# Designing an antibody Fv against toxin HicA

The target was toxin HicA from Candidatus Paceibacterota: MTKRAKRVKKLSTSPENIRFEVLDAILLEHGFICRQPSSGSSHYIYYKKKKQITVPYKRPFIKEVYIKRVRELIEDEKK

The starting Fv, numbered sequentially along each chain: VH: EVKLLESGGGLVKPGGSLKLSCTASGIKVDDYEMSWVRQIPEKRLEWVASIFMKDKTYYPDSVAGRFTISRDNVRNILYLQMSSLRSEDTALYYCARYYLETYWGQGTLVTVSS VL: DIVMTQAAFSNPVTLGTSASISCRSTKSLVRNSGNKFLYWYLQKPGQSPQLLIYQASKRASGVPNRFSSSGSGTDFTLRISRVEAEDVGVYYCAQFLQTKTTFGGGTKLEIK

Predicted complex (target, then binder):
């Protein structure tokens, strides 16, 4: 299994243990554009056409609600 | 084919107002981050407004409180309402779609002068 | 604000040779993923800007492969192999890391 596939699989198997850097890589690999709304902001805006999610940065792991939302956004693209 | 066409520029006195329009075809303005960027003659490009999905807007300090970006998703038009205009707002104003590949209109000239 | 710095002029180049244009930012534009939030535009005389390179390394549709970009962190370079007369214009870098987009001052490419 590639590094890319392992990262995507973690969204389902270990949603409580997803670091920001992992979620960021997944979204960028799926063609999302990322914007930080201001200097030093903790909120990262990801969008791909009409799909948008705003992810608050948090250590050590991103809140699970955002992980679930990213899974949904990526699953819509498999079709 | 994507086309962006700006209009509404002109000569205006300091303190005045103008509303710029950008008519889009080939894309829907509510699918993308849309922006206004200006170019002061023989000078660099300056971003002045963006609108995101769900109508979240952002502005640099130079125009905040004076400029408002908006869009009409039915007519597929992006707007820039400018008020309290100053001589330093004199520029060519471009409509731009930001995504992986960006598109620019041809610009509409705004001149703020007594 | 992230400041983008470019020299106003490139060294004049002979048609068919290579040119390089540099861009520097006051903050890193690169994430740990390797993604780079740096864009390159060309503004030909009398025209609006056109996208050449997005995300520091990807060519926009229709851009010849003689255009390439390299760099990391805060230092980026656009390279043009086999410069042609139609490449004359002003080259801008821009950062798209923040919603507050900032552009470099532009570098004018000149032909000997």
């Amino acid at each position: 299994m590639t590094k890319r596939a392992k990262r995507v699989k973690k969204l389902s198997t270990s949603p409580e243990n997803i670091r920001f850097e992992v979620l960021d890589a997944i979204l960028l690999e799926h063609g999302f554009i990322c914007r930080q709304p201001s200097s030093g902001s903790s909120h990262y805006i990801y969008y791909k056409k009409k799909k948008q999610i705003t992810v608050p940065y948090k250590r050590p792991f991103i809140k699970e609600v955002y992980i679930k939302r990213v899974r949904e956004l990526i699953e819509d693209e498999k079709k | 084919e994507v086309k962006l066409l700006e209009s509404g520029g002109g000569l205006v006195k300091p303190g005045g107002s103008l509303k710029l329009s950008c008519t889009a075809s080939g894309i829907k303005v509510d699918d993308y981050e849309m922006s206004w960027v200006r170019q002061i003659p023989e000078k660099r490009l300056e971003w002045v407004a963006s609108i995101f999905m769900k109508d979240k807007t952002y502005y640099p300090d130079s125009v905040a409180g004076r400029f408002t970006i908006s869009r009409d998703n039915v007519r597929n038009i992006l707007y820039l309402q400018m008020s309290s205009l100053r001589s330093e707002d004199t520029a060519l104003y471009y409509c731009a779609r930001y995504y992986l590949e960006t598109y620019w209109g041809q610009g509409t000239l705004v001149t703020v002068s007594s | 604000d992230i400041v983008m710095t470019q020299a106003a002029f490139s060294n004049p180049v002979t048609l068919g040779t290579s040119a390089s244009i540099s861009c520097r930012s006051t903050k890193s534009l690169v994430r740990n993923s390797g993604n780079k939030f740096l864009y390159w535009y060309l503004q030909k005389p009398g025209q609006s800007p056109q996208l050449l390179i997005y995300q520091a390394s990807k060519r926009a549709s229709g851009v010849p492969n003689r255009f390439s970009s390299s760099g990391s962190g805060t230092d980026f370079t656009l390279r043009i192999s086999r410069v042609e007369a139609e490449d004359v214009g002003v080259y801008y870098c821009a950062q798209f890391l923040q919603t507050k987009t900032t552009f470099g001052g532009g570098t004018k490419l000149e032909i000997k």

All structures here were modeled, and every effect on binding is a prediction rather than a measurement.

## The VL loops and neighboring VH positions

The first variant combined VH K54N with VL Q98L and T99V. VH Lys54 had no stable contact, while VL Gln98 and Thr99 made backbone hydrogen bonds to HicA Arg35 and Gln36, respectively. This binder was predicted to engage HicA more tightly than the start and became the working design.

Both bonds survived. VL Leu98 also lay against HicA Gln36, Ser38 and Ser39, VL Val99 met Pro37, and VH Asn54 grazed Gln52. Added nonpolar contact may have helped, though this comparison could not apportion credit.

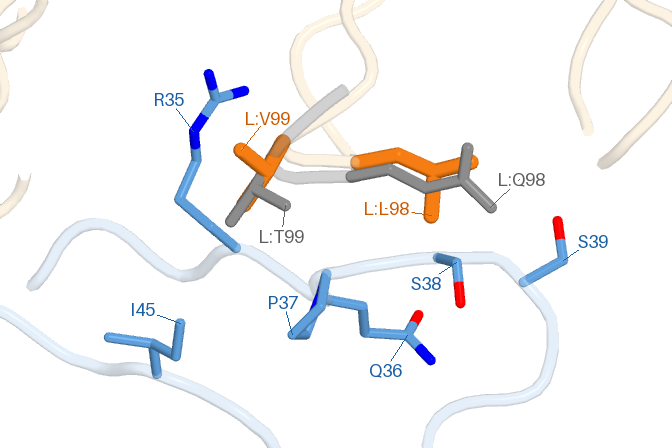
VL Q98L and T99V beside HicA Arg35 through Ser39, with old side chains gray, new ones orange and target residues blue. Only one of the repeated predictions is pictured each time, with dashes for its possible hydrogen bonds; some don't hold up in repeat predictions, and the text doesn't count them.

Next came VH Y58H with VL N35T and L98T. VH Tyr58 rested on HicA Pro37 and Ile45, VL Asn35 on Leu28, and VL Leu98 on Gln36 and the serines. Per the model, the combination probably left recognition intact, and it was not adopted. VH His58 lost the tyrosine's contacts, while the threonines still reached HicA Leu28 and the serines. New VL contacts with HicA Glu21 and Ser39 may have compensated.

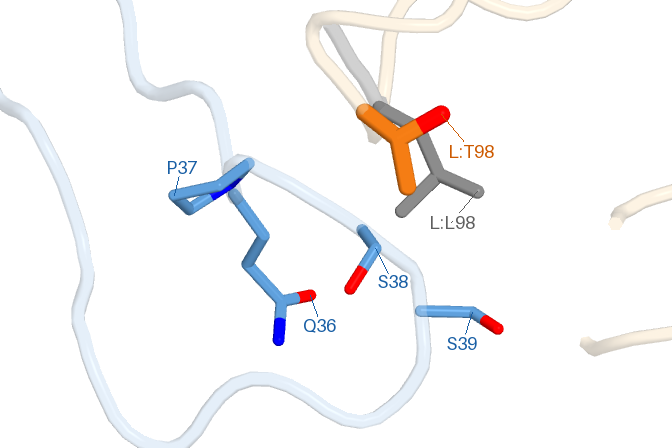
VL L98T beside HicA Gln36 through Ser39.

VL V99T alone restored the original residue where valine touched HicA Pro37. Bearing this substitution, the binder was predicted to bind less strongly, so valine stayed. Threonine added a hydrogen bond to the Pro37 backbone, but VH Tyr98 lost its bond to HicA Tyr47. Since valine and threonine are similar in shape, a methyl group seems to suit this spot better than a hydroxyl, which is costly to strip of water.

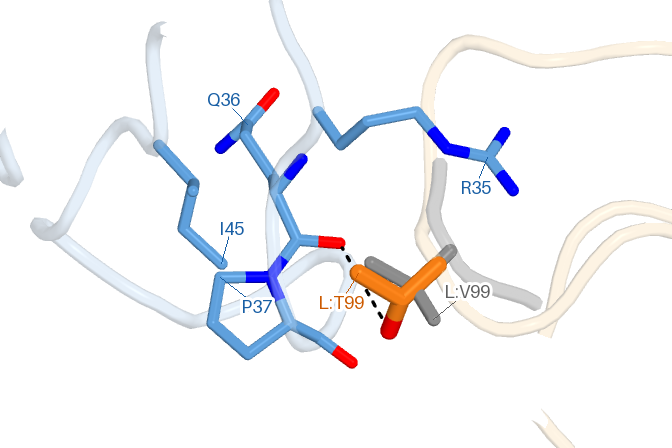
VL V99T beside HicA Arg35, Gln36, Pro37 and Ile45.

VL L98T was then tested alone, replacing the leucine along HicA Gln36, Ser38 and Ser39. This binder was expected to engage HicA about as tightly as the working design, which stood. Threonine kept those contacts and the backbone bond to Arg35, suggesting that this polar stretch did not require a large hydrophobic partner.

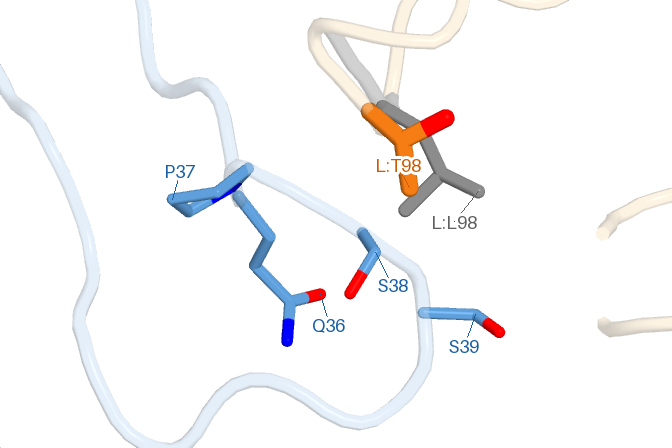
VL L98T against HicA Gln36, Pro37, Ser38 and Ser39.

Another variant combined VL S33I, L97D and T101I. VL Ser33 touched HicA Ala25 and Leu28, VL Leu97 paired backbones with Gln36, and VL Thr101 hydrogen-bonded to Arg35. Per the model, the set probably impaired recognition severely, and it was dropped.

VL Asp97 kept the backbone pairing, but VL Ile101 only brushed HicA Arg35 and VL Ile33 lost Ala25. VL Arg31 and Phe37 also came off HicA Leu28. A loosened grip on that helix may have contributed, although no mutation was isolated.

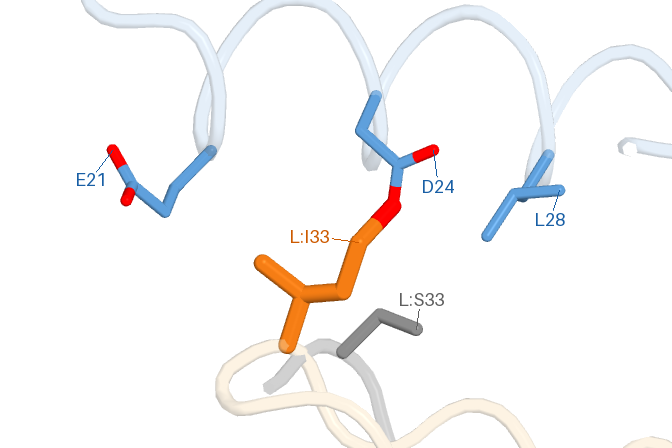
VL S33I near HicA Glu21, Asp24 and Leu28, with the old binder overlaid on the new pose.

VL L98S shortened the leucine lying against HicA Gln36 and the serines. With this substitution, the binder was predicted to bind with essentially unchanged strength, and leucine was retained. Serine gave up the packing but preserved the backbone bond to HicA Arg35, so the main chain probably mattered most here.

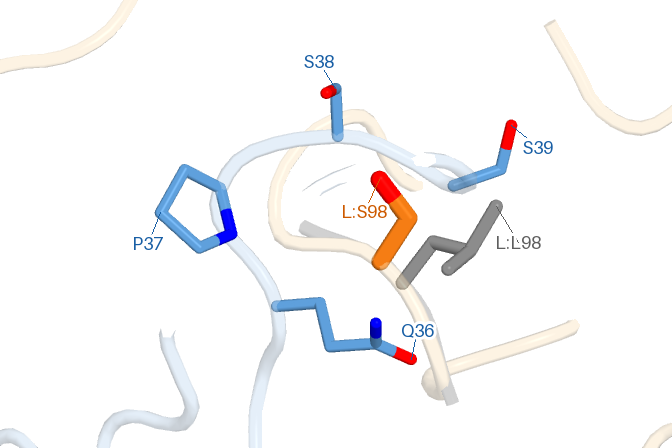
VL L98S beside HicA Gln36 through Ser39.

## Around HicA Lys49 and Arg35

VH Y32D replaced a tyrosine resting against HicA Lys49. The resulting binder was modeled to engage HicA about as tightly as the working design and was not kept. Aspartate formed a salt bridge with the lysine. Water competes well with surface ion pairs, so this one may only have repaid the lost packing.

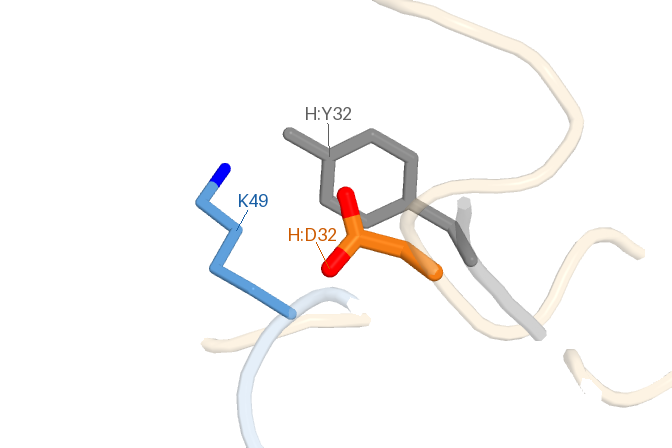
VH Y32D beside HicA Lys49.

VL F96H changed a residue that lay against HicA Arg35 and bonded to it through the backbone. Per the model, it probably left recognition intact, and phenylalanine stayed. Histidine kept the bond without the packing, suggesting that the phenyl ring contributed little.

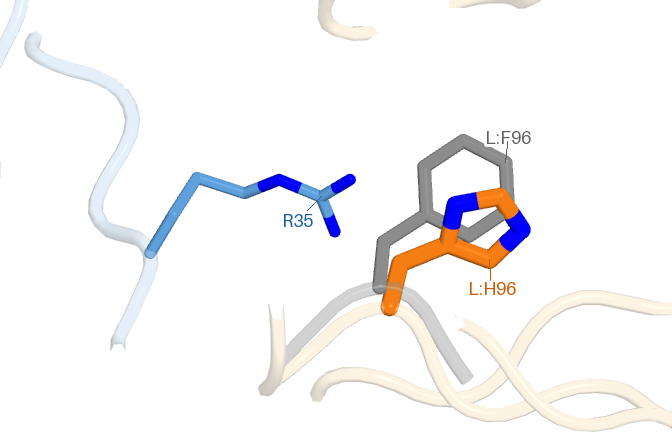
VL F96H beside HicA Arg35.

VL F96N removed the ring beside HicA Arg35 altogether. Bearing this mutation, the binder was predicted to bind about as strongly, leaving the working design unchanged. Again only the backbone bond remained, supporting the same reading.

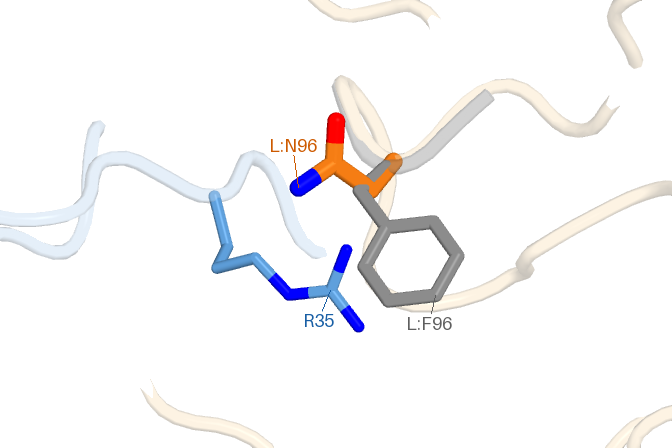
VL F96N beside HicA Arg35.

VL N35E, K100D and T101S came together. VL Asn35 touched HicA Leu28, VL Lys100 skimmed Pro37, and VL Thr101 bonded to Arg35. This binder was expected to engage HicA as tightly as the working design and was not adopted. VL Glu35 still met HicA Leu28, and VL Asp100 gained a backbone bond with Pro37, possibly offsetting the Arg35 bond that VL Ser101 failed to make.

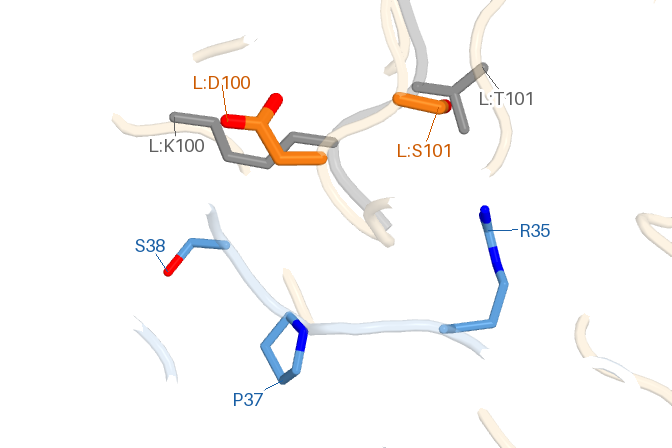
VL K100D and T101S near HicA Arg35, Pro37 and Ser38.

## Around HicA Pro37 and Ile45

VH Y58L was combined with VL K27Q and L98I. VH Tyr58 spanned HicA Pro37 and Ile45, VL Lys27 grazed Ser39, and VL Leu98 lined Gln36 and the serines. Per the model, these mutations probably impaired recognition, and they were discarded.

Both VL positions kept their contacts. VH Leu58 lost HicA Ile45, VH Phe52 left Arg35, and VH Tyr98 lost its bond to Tyr47. The earlier histidine variant had tolerated the first two losses, so the contacts did not clearly explain the result.

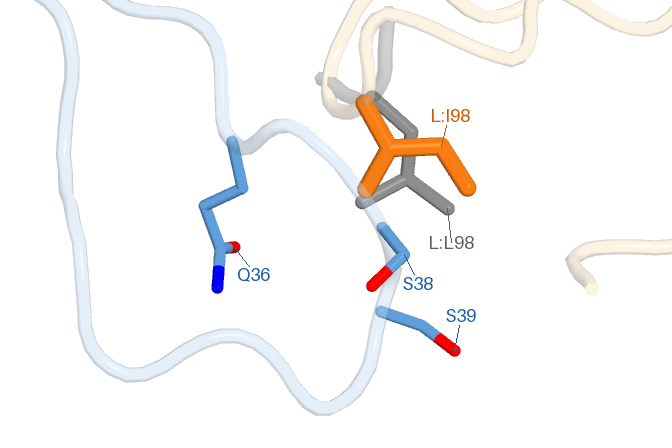
VL L98I beside HicA Gln36, Ser38 and Ser39.

The next variant carried VH N54H, VH Y58T and VL L98G. The old residues touched HicA Gln52 (lightly), Pro37 and Ile45, and Gln36 and the serines, respectively. With these substitutions, the binder was predicted to bind far less strongly and was set aside.

The pose shifted. VH His54 still grazed HicA Gln52, but VH Thr58 had no stable contact and VL Gly98 kept only its backbone bond. VH Phe52 also left HicA Ile45. Trimming two side chains together, with glycine's added flexibility, may have unsettled the fit.

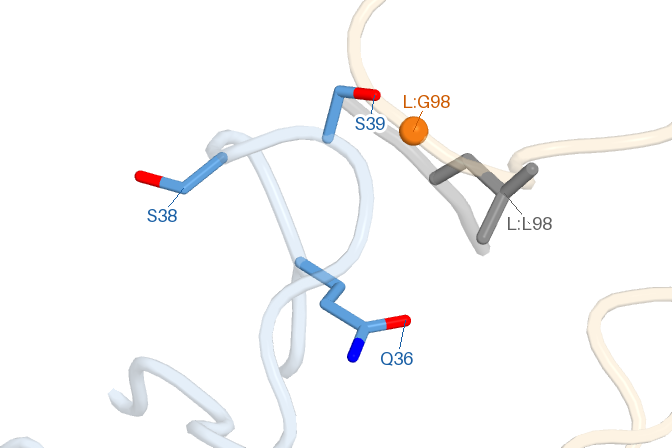
VL L98G beside HicA Gln36, Ser38 and Ser39.

## The VH loops along HicA Gly31 to Arg35

VH L100H replaced a leucine touching HicA Ile33. The binder bearing it was predicted to engage HicA more tightly and became the working design. Histidine kept the Ile33 contact, reached Gly31 and hydrogen-bonded to that residue's backbone. Glycine leaves its main chain accessible, which probably suited a ring able to both pack and bond.

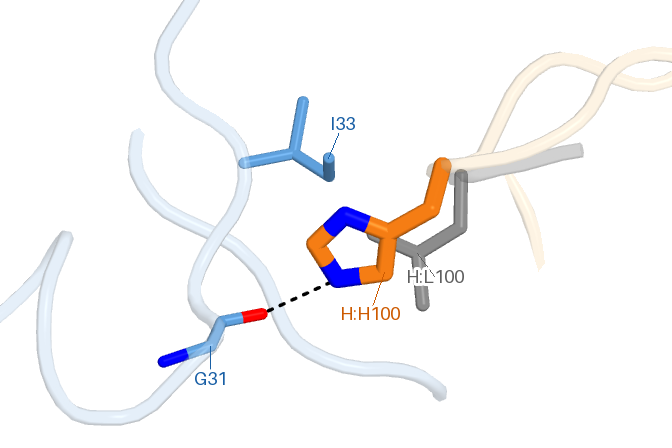
VH L100H beside HicA Gly31 and Ile33.

VH E33I replaced a glutamate that formed a salt bridge with HicA Arg35 and a hydrogen bond with Tyr47. Per the model, it probably impaired recognition severely, so glutamate stayed. Isoleucine still touched Tyr47 but made neither polar interaction, and VH His100 lost its bond to HicA Gly31. Leaving an enclosed arginine without its countercharge was a likely cost.

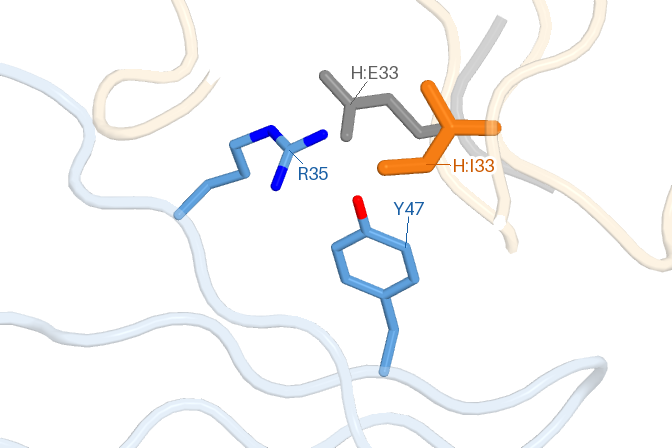
VH E33I beside HicA Arg35 and Tyr47.

VH Y98D was tried with VL G34R and N35E. VH Tyr98 nestled against HicA Ile33, Arg35 and Tyr47, VL Gly34 had no stable partner, and VL Asn35 touched Leu28. Bearing these substitutions, the binder was predicted to bind much less strongly and was dropped.

VH Asp98 bonded to HicA Tyr47 through the backbone but lost the ring's packing. VL Arg34 paired with HicA Glu29 while approaching the like-charged Arg7, and VL Glu35 stayed on Leu28. N35E had been tolerated in another combination, making the missing ring and the repulsion the likelier causes.

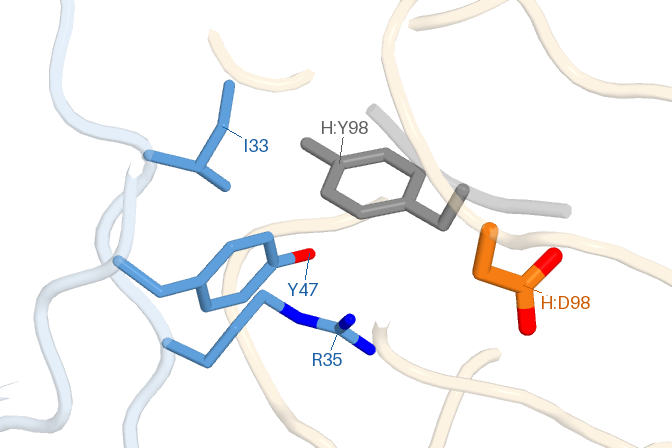
VH Y98D beside HicA Ile33, Arg35 and Tyr47.

## What HicA wants from a binder

The best design carried VH K54N and L100H with VL Q98L and T99V. It had a confidently modeled interface and was predicted to bind far better than the start.

Its sequence: VH: EVKLLESGGGLVKPGGSLKLSCTASGIKVDDYEMSWVRQIPEKRLEWVASIFMNDKTYYPDSVAGRFTISRDNVRNILYLQMSSLRSEDTALYYCARYYHETYWGQGTLVTVSS VL: DIVMTQAAFSNPVTLGTSASISCRSTKSLVRNSGNKFLYWYLQKPGQSPQLLIYQASKRASGVPNRFSSSGSGTDFTLRISRVEAEDVGVYYCAQFLLVKTTFGGGTKLEIK

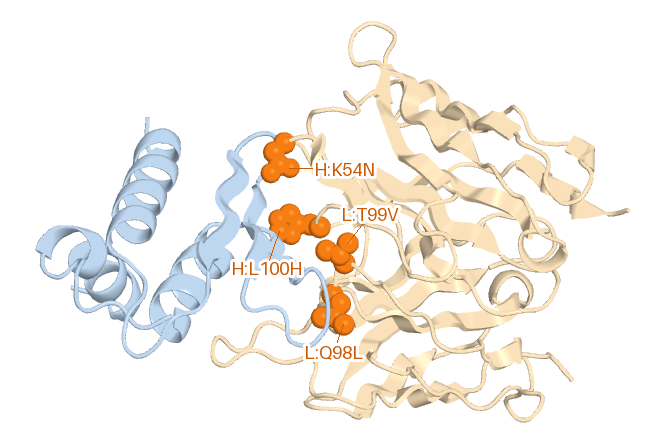
The final complex, with HicA pale blue, the Fv pale orange and side chains differing from the start as orange spheres.

The predictions favored an interface centered on HicA Arg35, with an acidic partner at VH Glu33 and backbone bonds from VL positions 96 to 99 to Arg35 and Gln36. Single mutations supported nonpolar VL Val99 against HicA Pro37 and hydrogen-bonding VH His100 at Gly31. The aromatic VH Phe52, Tyr98 and Tyr99 covered HicA Ile33, Ile45 and Tyr47 between them, while VL Arg31 and VH Asp31 paired with HicA Asp24 and Lys50. Those residues were never mutated alone.

VL positions 96 and 98 accepted smaller polar side chains, and VH 32 accepted aspartate, without predicted gain. The models argued against isoleucine at VH 33 and threonine at VL 99. Less certainly, they discouraged removing the VH Tyr98 ring, placing a positive charge near HicA Arg7, or shrinking VH 58 and VL 98 together.